The target was a HIT domain-containing protein from Pseudomonadota: MHKPFELDRQLLADTLPVGDLPMCRVLLMNDSRYPWLVLVPRRSGLVELDALDRHDRIAVMDDVHCATGALRRACSIDKINLGALGNVVRQLHLHVIGRTHADRAWPAPVWGNGSAIAYPQDAASTRVSTLAGYLAVTRDFRVTEGD

The starting binder was a nanobody of 126 residues: QVQLVESGGGPVEAGGSLRLSCAASGRDVSGYNLAWFRQAPGKEREFLSVLNWIAGKTSIADSVKGRFTMSRDPAKITVYLQMNGLKPEDTAVYYCAARPPMGFLPFDRPESYGDWGQGTQVTVSS

In silico complex, binder last:
Amino acid sequence: MHKPFELDRQLLADTLPVGDLPMCRVLLMNDSRYPWLVLVPRRSGLVELDALDRHDRIAVMDDVHCATGALRRACSIDKINLGALGNVVRQLHLHVIGRTHADRAWPAPVWGNGSAIAYPQDAASTRVSTLAGYLAVTRDFRVTEGD
Amino acid sequence: QVQLVESGGGPVEAGGSLRLSCAASGRDVSGYNLAWFRQAPGKEREFLSVLNWIAGKTSIADSVKGRFTMSRDPAKITVYLQMNGLKPEDTAVYYCAARPPMGFLPFDRPESYGDWGQGTQVTVSS
């Protein structure tokens, strides 16, 4: 049988679980400097976006749309950055990052710009709960176990 | 800086079990990854496990999966390594290490960790 979907160990180490949209596992990057979601399509062995068929690529982008909406409702945002890098973590994952003109890296990308500042525990719980609430406007969202 | 103090090492017979402890202090570790490594004489440090403190999630190296488990006690700010089915090749100094979230830096590389304990010796007799 095919291998079930498993989240990359590096993503597990660096993120906080939020929940599942129809196609993607939703994670919060543990960096309080930016409201930063990471979306991981739940397909075993998936490394690149172009390995998905058209139907699944559309599902991924619909999830990005939902994630963007949740960020805008939870935070003041001047611009959304969308990216997929993958030089360290091969598992396909898409970054959806809320940016403001006052944020630390503006106007540069967030990568390579200073050190991450982890969430304090209470702030992490609050942001996860808030984002999960806004994502739940879609009927297919499910909260990650142990959130 | 995070200060880390390992304990619980010592001699043990093959097939036996040992639980190592690592007490963390010096600053709030709630955003940190805490990890276990080991180093046998003449060898490089080997990754064993890592814990994302806030999420409470662990990852275990394949070489020890099924025999070793990592856990935490939030009240004591302590992580544990439970080692079962010990073999002579598990003989090493066991180190606790800490890092803040590093984004895309590999969690299984010793170079990714900025804070280390002094280690505790585990010796497994045949």

The site centred on a helical stretch of the target bearing R9, Q10, L12, A13 and D14, and extended over the strand residues T15 and L16 to N30, A118, Q121 and A124. All three CDR loops of the binder met this surface, as did part of its framework. Residues are numbered sequentially along each chain, not by an antibody scheme. Every structure and outcome here was computed, and none was measured. Each variant was made from the parent, the best design up to that point, and compared with it.

The first variant combined S30D in CDR1 with P101I in CDR3. S30 had grazed target Y119, P120 and Q121, while P101 had rested against target N30 and A118. The pair was predicted to weaken binding, and the variant could not be placed reliably on the target. Loss of the proline ring may have loosened CDR3, though the added charge could also have been responsible.

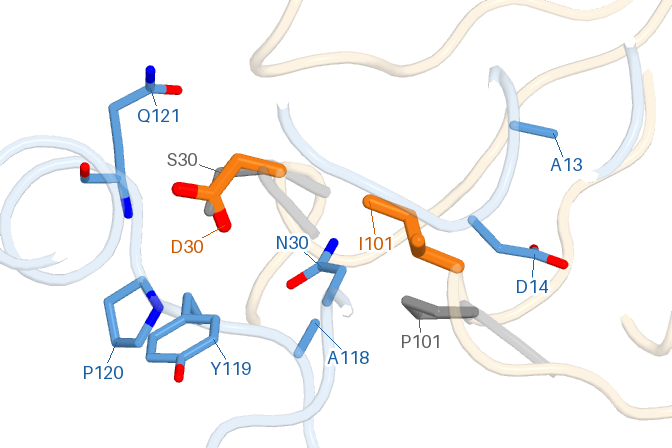
P101I and S30D are laid onto the parent's pose near target N30, A118, Y119 and Q121, with old side chains in gray, new ones in orange and target residues in blue. Dashes in these pictures mark polar contacts in a single prediction; the text follows the consensus of the predictions, so the two can differ.

R99H altered the CDR3 arginine that formed a salt bridge with target D14. When it was modeled, the complex was destabilized, and its geometry became uncertain. Histidine is shorter than arginine and mostly uncharged at neutral pH, so it probably could not maintain the ion pair.

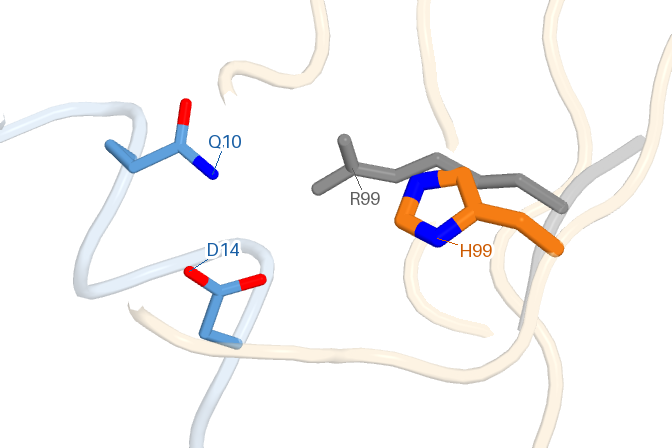
R99H is shown with target Q10 and D14.

I54R and P101L were made together. In CDR2, I54 had lain against target L16, Q121 and A124, and P101 had met target N30 and A118. According to the prediction, this variant bound less well than the parent, with no dependable arrangement of the chains. A charged group may have suited the surface around L16 poorly, but its effect could not be separated from that of losing the proline.

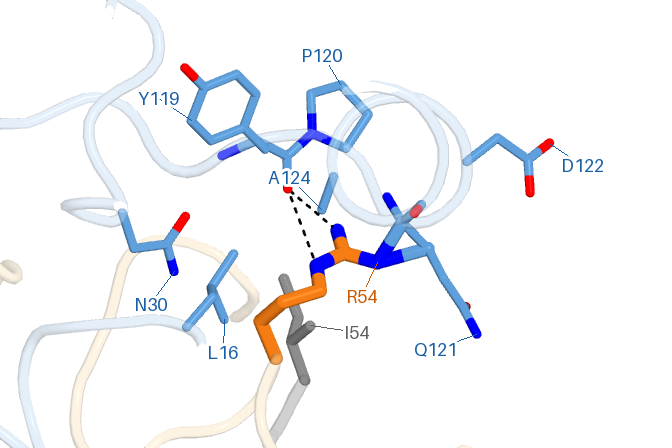
I54R is shown among target L16, Y119, Q121 and A124.

The next variant paired I54N, at the same contact with target L16, Q121 and A124, with F104N in CDR3, where the phenylalanine had only brushed target V88. Modeled binding fell relative to the parent, and the new contacts could not be assigned. Both mutations exchanged a hydrophobic side chain for a small amide, so lost nonpolar contact at either position was a plausible cause.

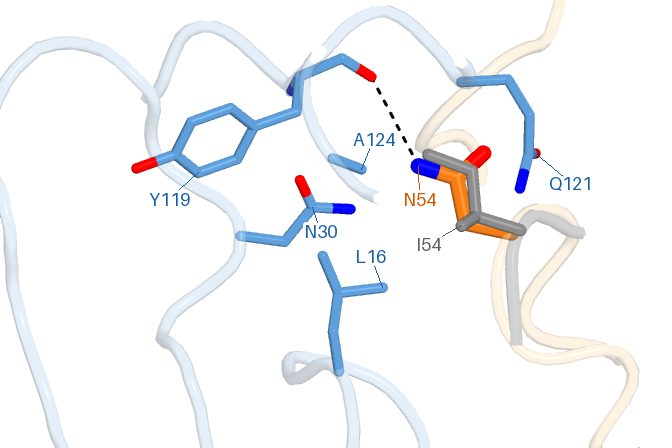
I54N is shown with target L16, N30, Y119, Q121 and A124.

N52L replaced a CDR2 asparagine that hydrogen-bonded to the target backbone at L12, A13 and T15 and also leaned on A13. The mutation made the nanobody a poorer binder in the prediction and left its position in doubt. Leucine is close to asparagine in size, but its side chain forms no hydrogen bonds, and it probably left those backbone groups covered without a partner.

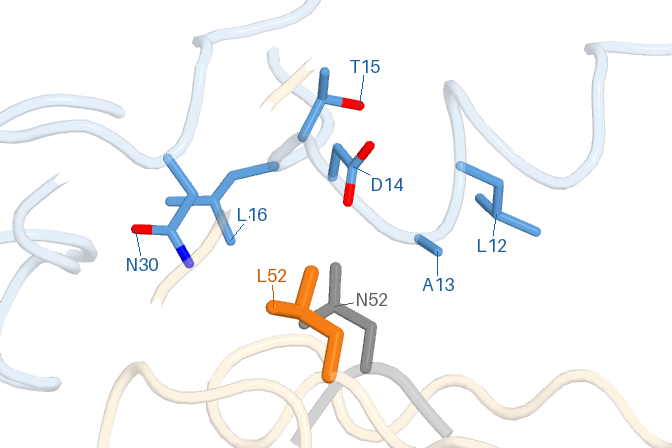
N52L is shown beside the target segment from L12 to L16.

F107W enlarged a CDR3 residue that lay against target R9, Q10 and A13 and hydrogen-bonded through its backbone to Q10. The modeled complex was less stable, and no trustworthy structure emerged. The indole may have been too bulky for the space against the helix.

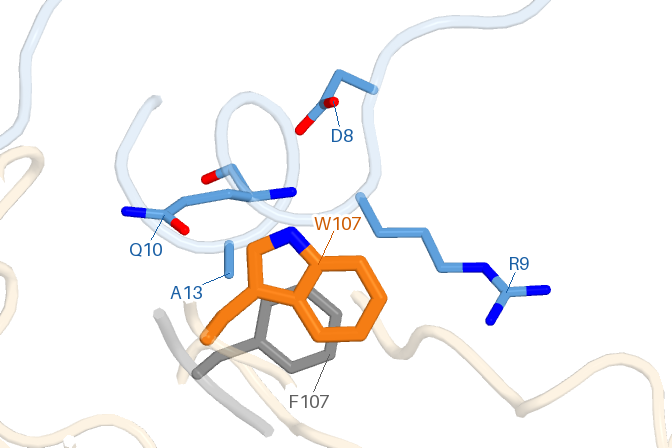
F107W is shown with target D8, R9, Q10 and A13.

R99I put a branched hydrocarbon in place of the arginine paired with target D14. This variant was predicted to bind worse than the parent, in an orientation that remained unsettled. As with histidine, the simplest reading was that D14 had lost its positive partner.

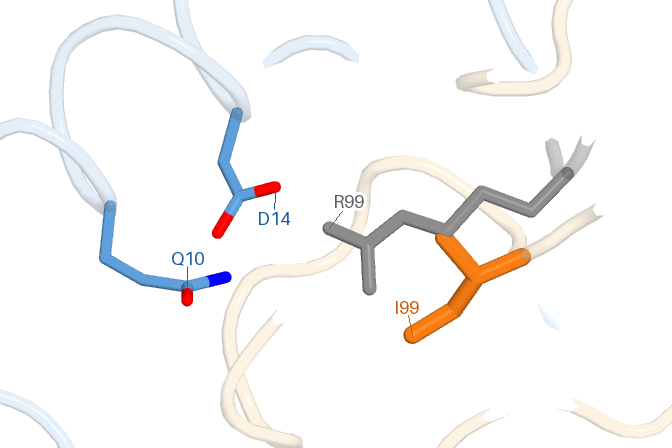
R99I is shown near target Q10 and D14.

F107E introduced a carboxylate where the phenyl ring had met target R9, Q10 and A13. Computed binding declined, and the interface was too uncertain to describe. Although glutamate might in principle pair with R9, the result suggested that this position needed a nonpolar side chain, and nearby target D14 may also have repelled an acid.

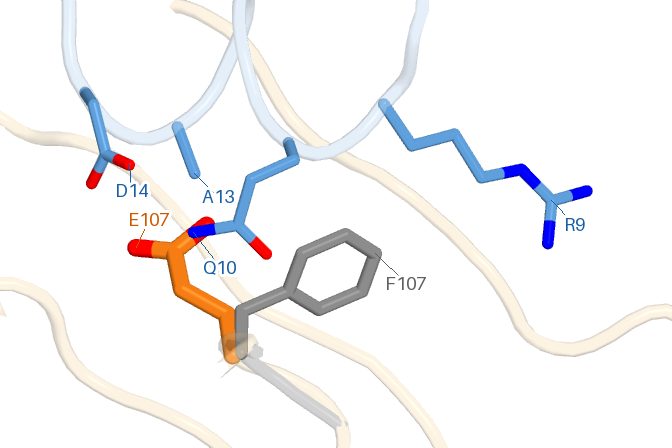
F107E is laid onto the parent's pose beside target R9, Q10, A13 and D14.

G31N added a side chain to a CDR1 position in faint contact with target N30, A118 and Y119. The mutation lowered predicted affinity and yielded no reliable placement. Glycine fits tight spaces and allows unusual backbone angles, either of which could have mattered, but its sparse contacts did not explain the result.

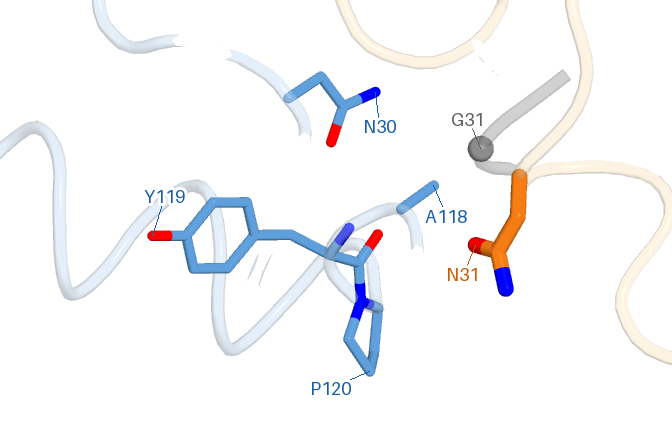
G31N is shown with target N30, A118, Y119 and P120.

L105V and P106N changed adjacent residues of CDR3. The backbone of L105 had hydrogen-bonded to target Q10, which P106 had touched lightly. Modeling the two together destabilized the complex and left its contacts undefined. A β-branched valine or the new asparagine might have shifted the loop away from Q10, but neither was tested alone.

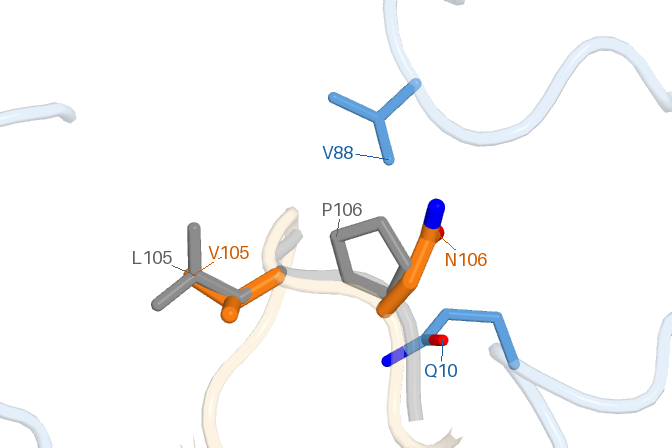
L105V and P106N are shown with target Q10 and V88.

A55V and K57F were combined in CDR2. A55 had skimmed target T15, L16 and P17, and K57 had rested on target L12. The prediction put this variant's binding below the parent's, without a credible binding geometry. Crowding near the target strand and loss of the flexible, charged lysine were both possible causes.

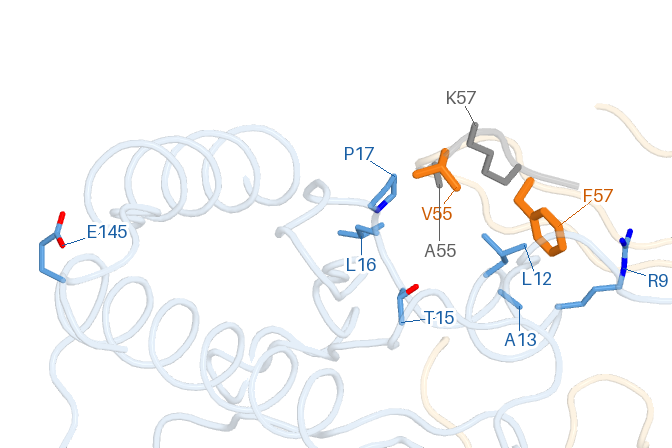
A55V and K57F are shown near target L12, T15, L16, P17 and E145.

N33Y replaced the CDR1 asparagine that sat against target A13 and hydrogen-bonded to its backbone. In the model, binding decreased, and the nanobody had no well-defined position. A tyrosine ring was probably too large to reproduce the close approach of the amide.

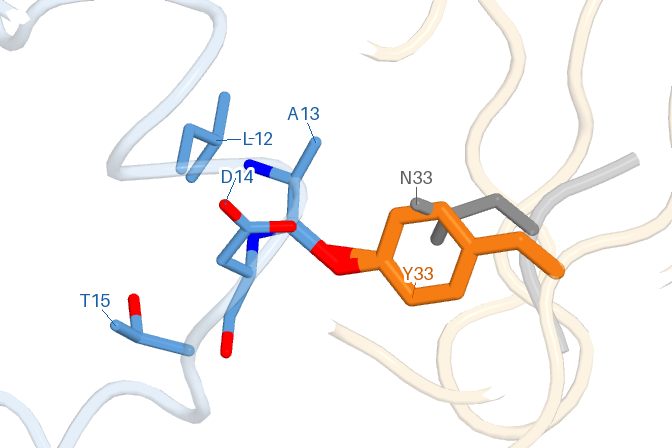
N33Y is shown with target L12, A13, D14 and T15.

S59N lengthened a small CDR2 side chain that lay against target R9. It was predicted to impair binding, and the resulting contacts were unclear. There may have been too little room beside the arginine for an amide. The starting design therefore remained the parent.

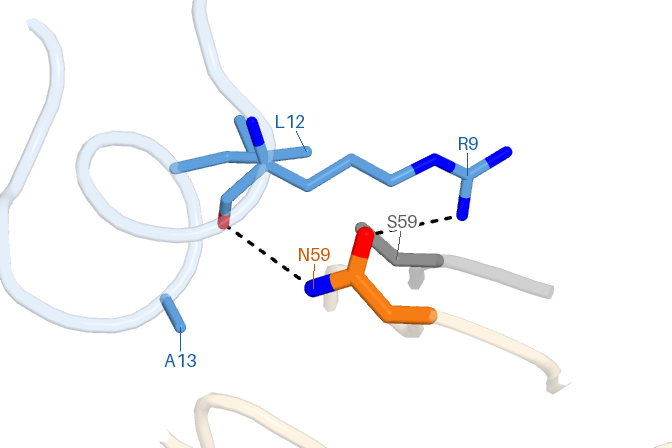
S59N is shown beside target R9, L12 and A13.

I54L was made together with P106I. I54 had contacted target L16, Q121 and A124, while P106 had only just reached target Q10. When the pair was modeled, the complex was stabilized, and this variant became the parent. L54 kept the same partners, and I106 lightly touched target Q10 and V88. Elsewhere, binder M102 gained a contact with target S115, and binder F107 lost its contact with target A13. Leucine preserved the hydrocarbon character that arginine and asparagine had lacked and may have fitted the surface better, but the gain could equally have come from a reshaping of CDR3 by I106.

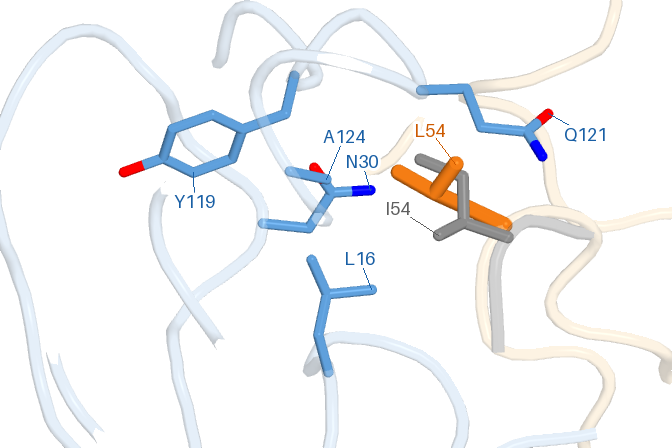
I54L is shown with target L16, N30, Y119, Q121 and A124.

On this new parent, L105N changed the CDR3 residue whose backbone hydrogen-bonded to target Q10. According to the prediction, the variant bound better than the parent, and the mutation was carried forward. N105 retained the backbone bond, while binder F107 regained target A13 and binder M102 lost its close contact with target S115. Since the new side chain acquired no partner on the target, the benefit was probably indirect, perhaps through a more favorable loop conformation or better solvation than a hydrocarbon allowed.

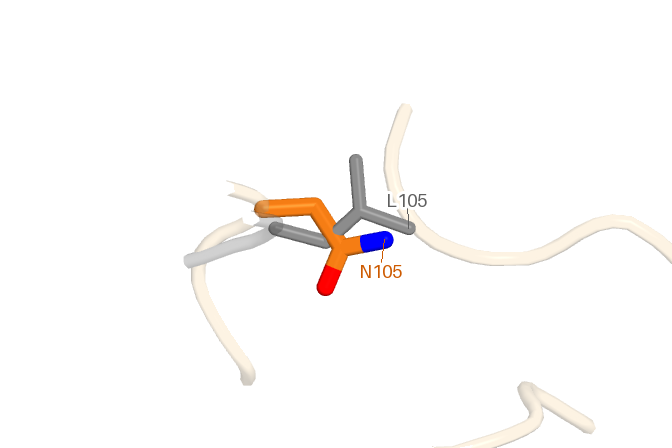
L105N is shown with no target residue close enough to be drawn.

K57L and M102K were then combined. In the parent, K57 lay against target L12 and D147 and formed a salt bridge with the latter, while M102 in CDR3 made marginal contact with target D14 and S115. Predicted binding dropped steeply, no reliable complex was obtained, and the parent was kept. Leucine could not have preserved the salt bridge, and a lysine at 102 might have competed with binder R99 for target D14. The share of each mutation was unknown.

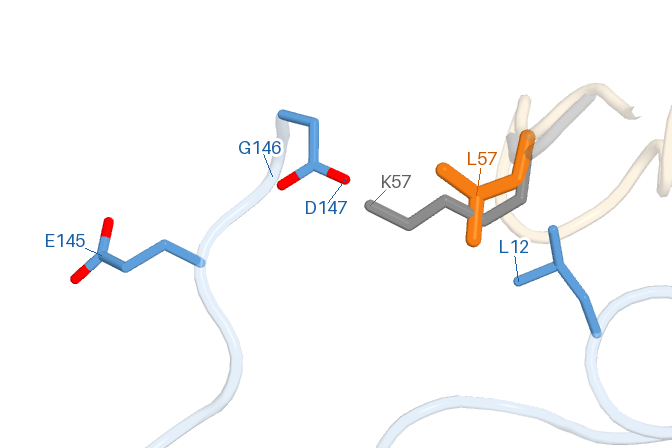
K57L is laid onto the parent's pose near target L12, E145, G146 and D147.

F107V shortened the side chain that met target R9, Q10 and A13, at a position whose backbone was bonded to Q10. The mutation was predicted to strengthen binding greatly, and it was retained. V107 preserved all of those contacts, while the surroundings of target R9 changed. Binder F47 and V50 now pressed against the arginine, and binder S59 hydrogen-bonded to it. R9 lost its salt bridge with binder D62, but was also relieved of the like charge of binder K65. The smaller side chain probably let R9 settle more closely against the nanobody while keeping a nonpolar face toward the helix, a combination that neither tryptophan nor glutamate had offered.

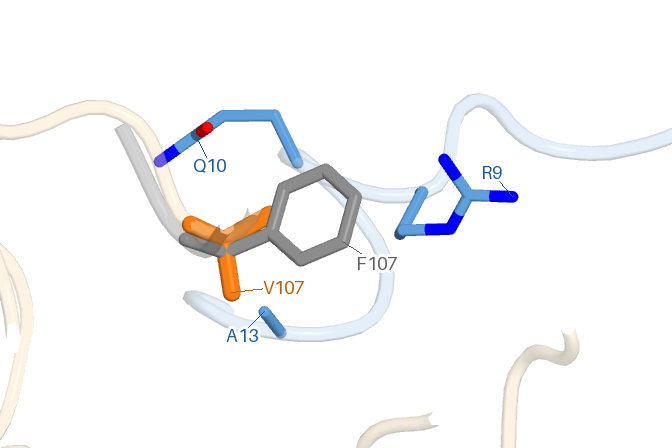
F107V is shown with target R9, Q10 and A13.

The best design overall carried I54L, L105N, P106I and F107V, and was predicted to bind far better than the starting nanobody, through a confidently modeled interface: QVQLVESGGGPVEAGGSLRLSCAASGRDVSGYNLAWFRQAPGKEREFLSVLNWLAGKTSIADSVKGRFTMSRDPAKITVYLQMNGLKPEDTAVYYCAARPPMGFNIVDRPESYGDWGQGTQVTVSS

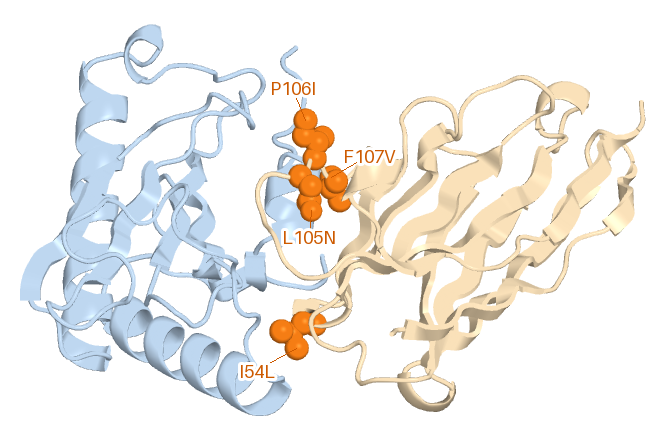
The whole final complex is shown with the target in pale blue, the binder in pale orange and the side chains that differ from the start as orange spheres.

Taken together, the predictions favored a binder that fitted closely around the target helix from R9 to D14. They favored asparagines at binder positions 33 and 52, whose compact amides could bond to the target backbone, and arginine at 99 to pair with target D14. At 107 they preferred a small nonpolar side chain, and at 59 serine over asparagine. In the final model, target R9 was surrounded by binder F47, V50, S59 and V107, hydrogen-bonded by S59 and the backbone of I60, and paired with binder D108. Target Q10 was held by the binder backbone at 105 and 107, with asparagine preferred to leucine at 105.

Around this core the evidence was less direct, because most mutations came in pairs. It was consistent with an aliphatic residue at binder position 54 against target L16, Y119, Q121 and A124, proline at 101 against target A118, and lysine at 57 reaching target L12 and D147. The final model also placed binder M102 against target D14 and M29, and binder K65 in a salt bridge with target E6. The predictions disfavored replacing the backbone-binding amides with hydrophobic or aromatic groups, removing the charge at 99, enlarging the small residues at 31 and 59, and placing either a larger ring or an acid at 107.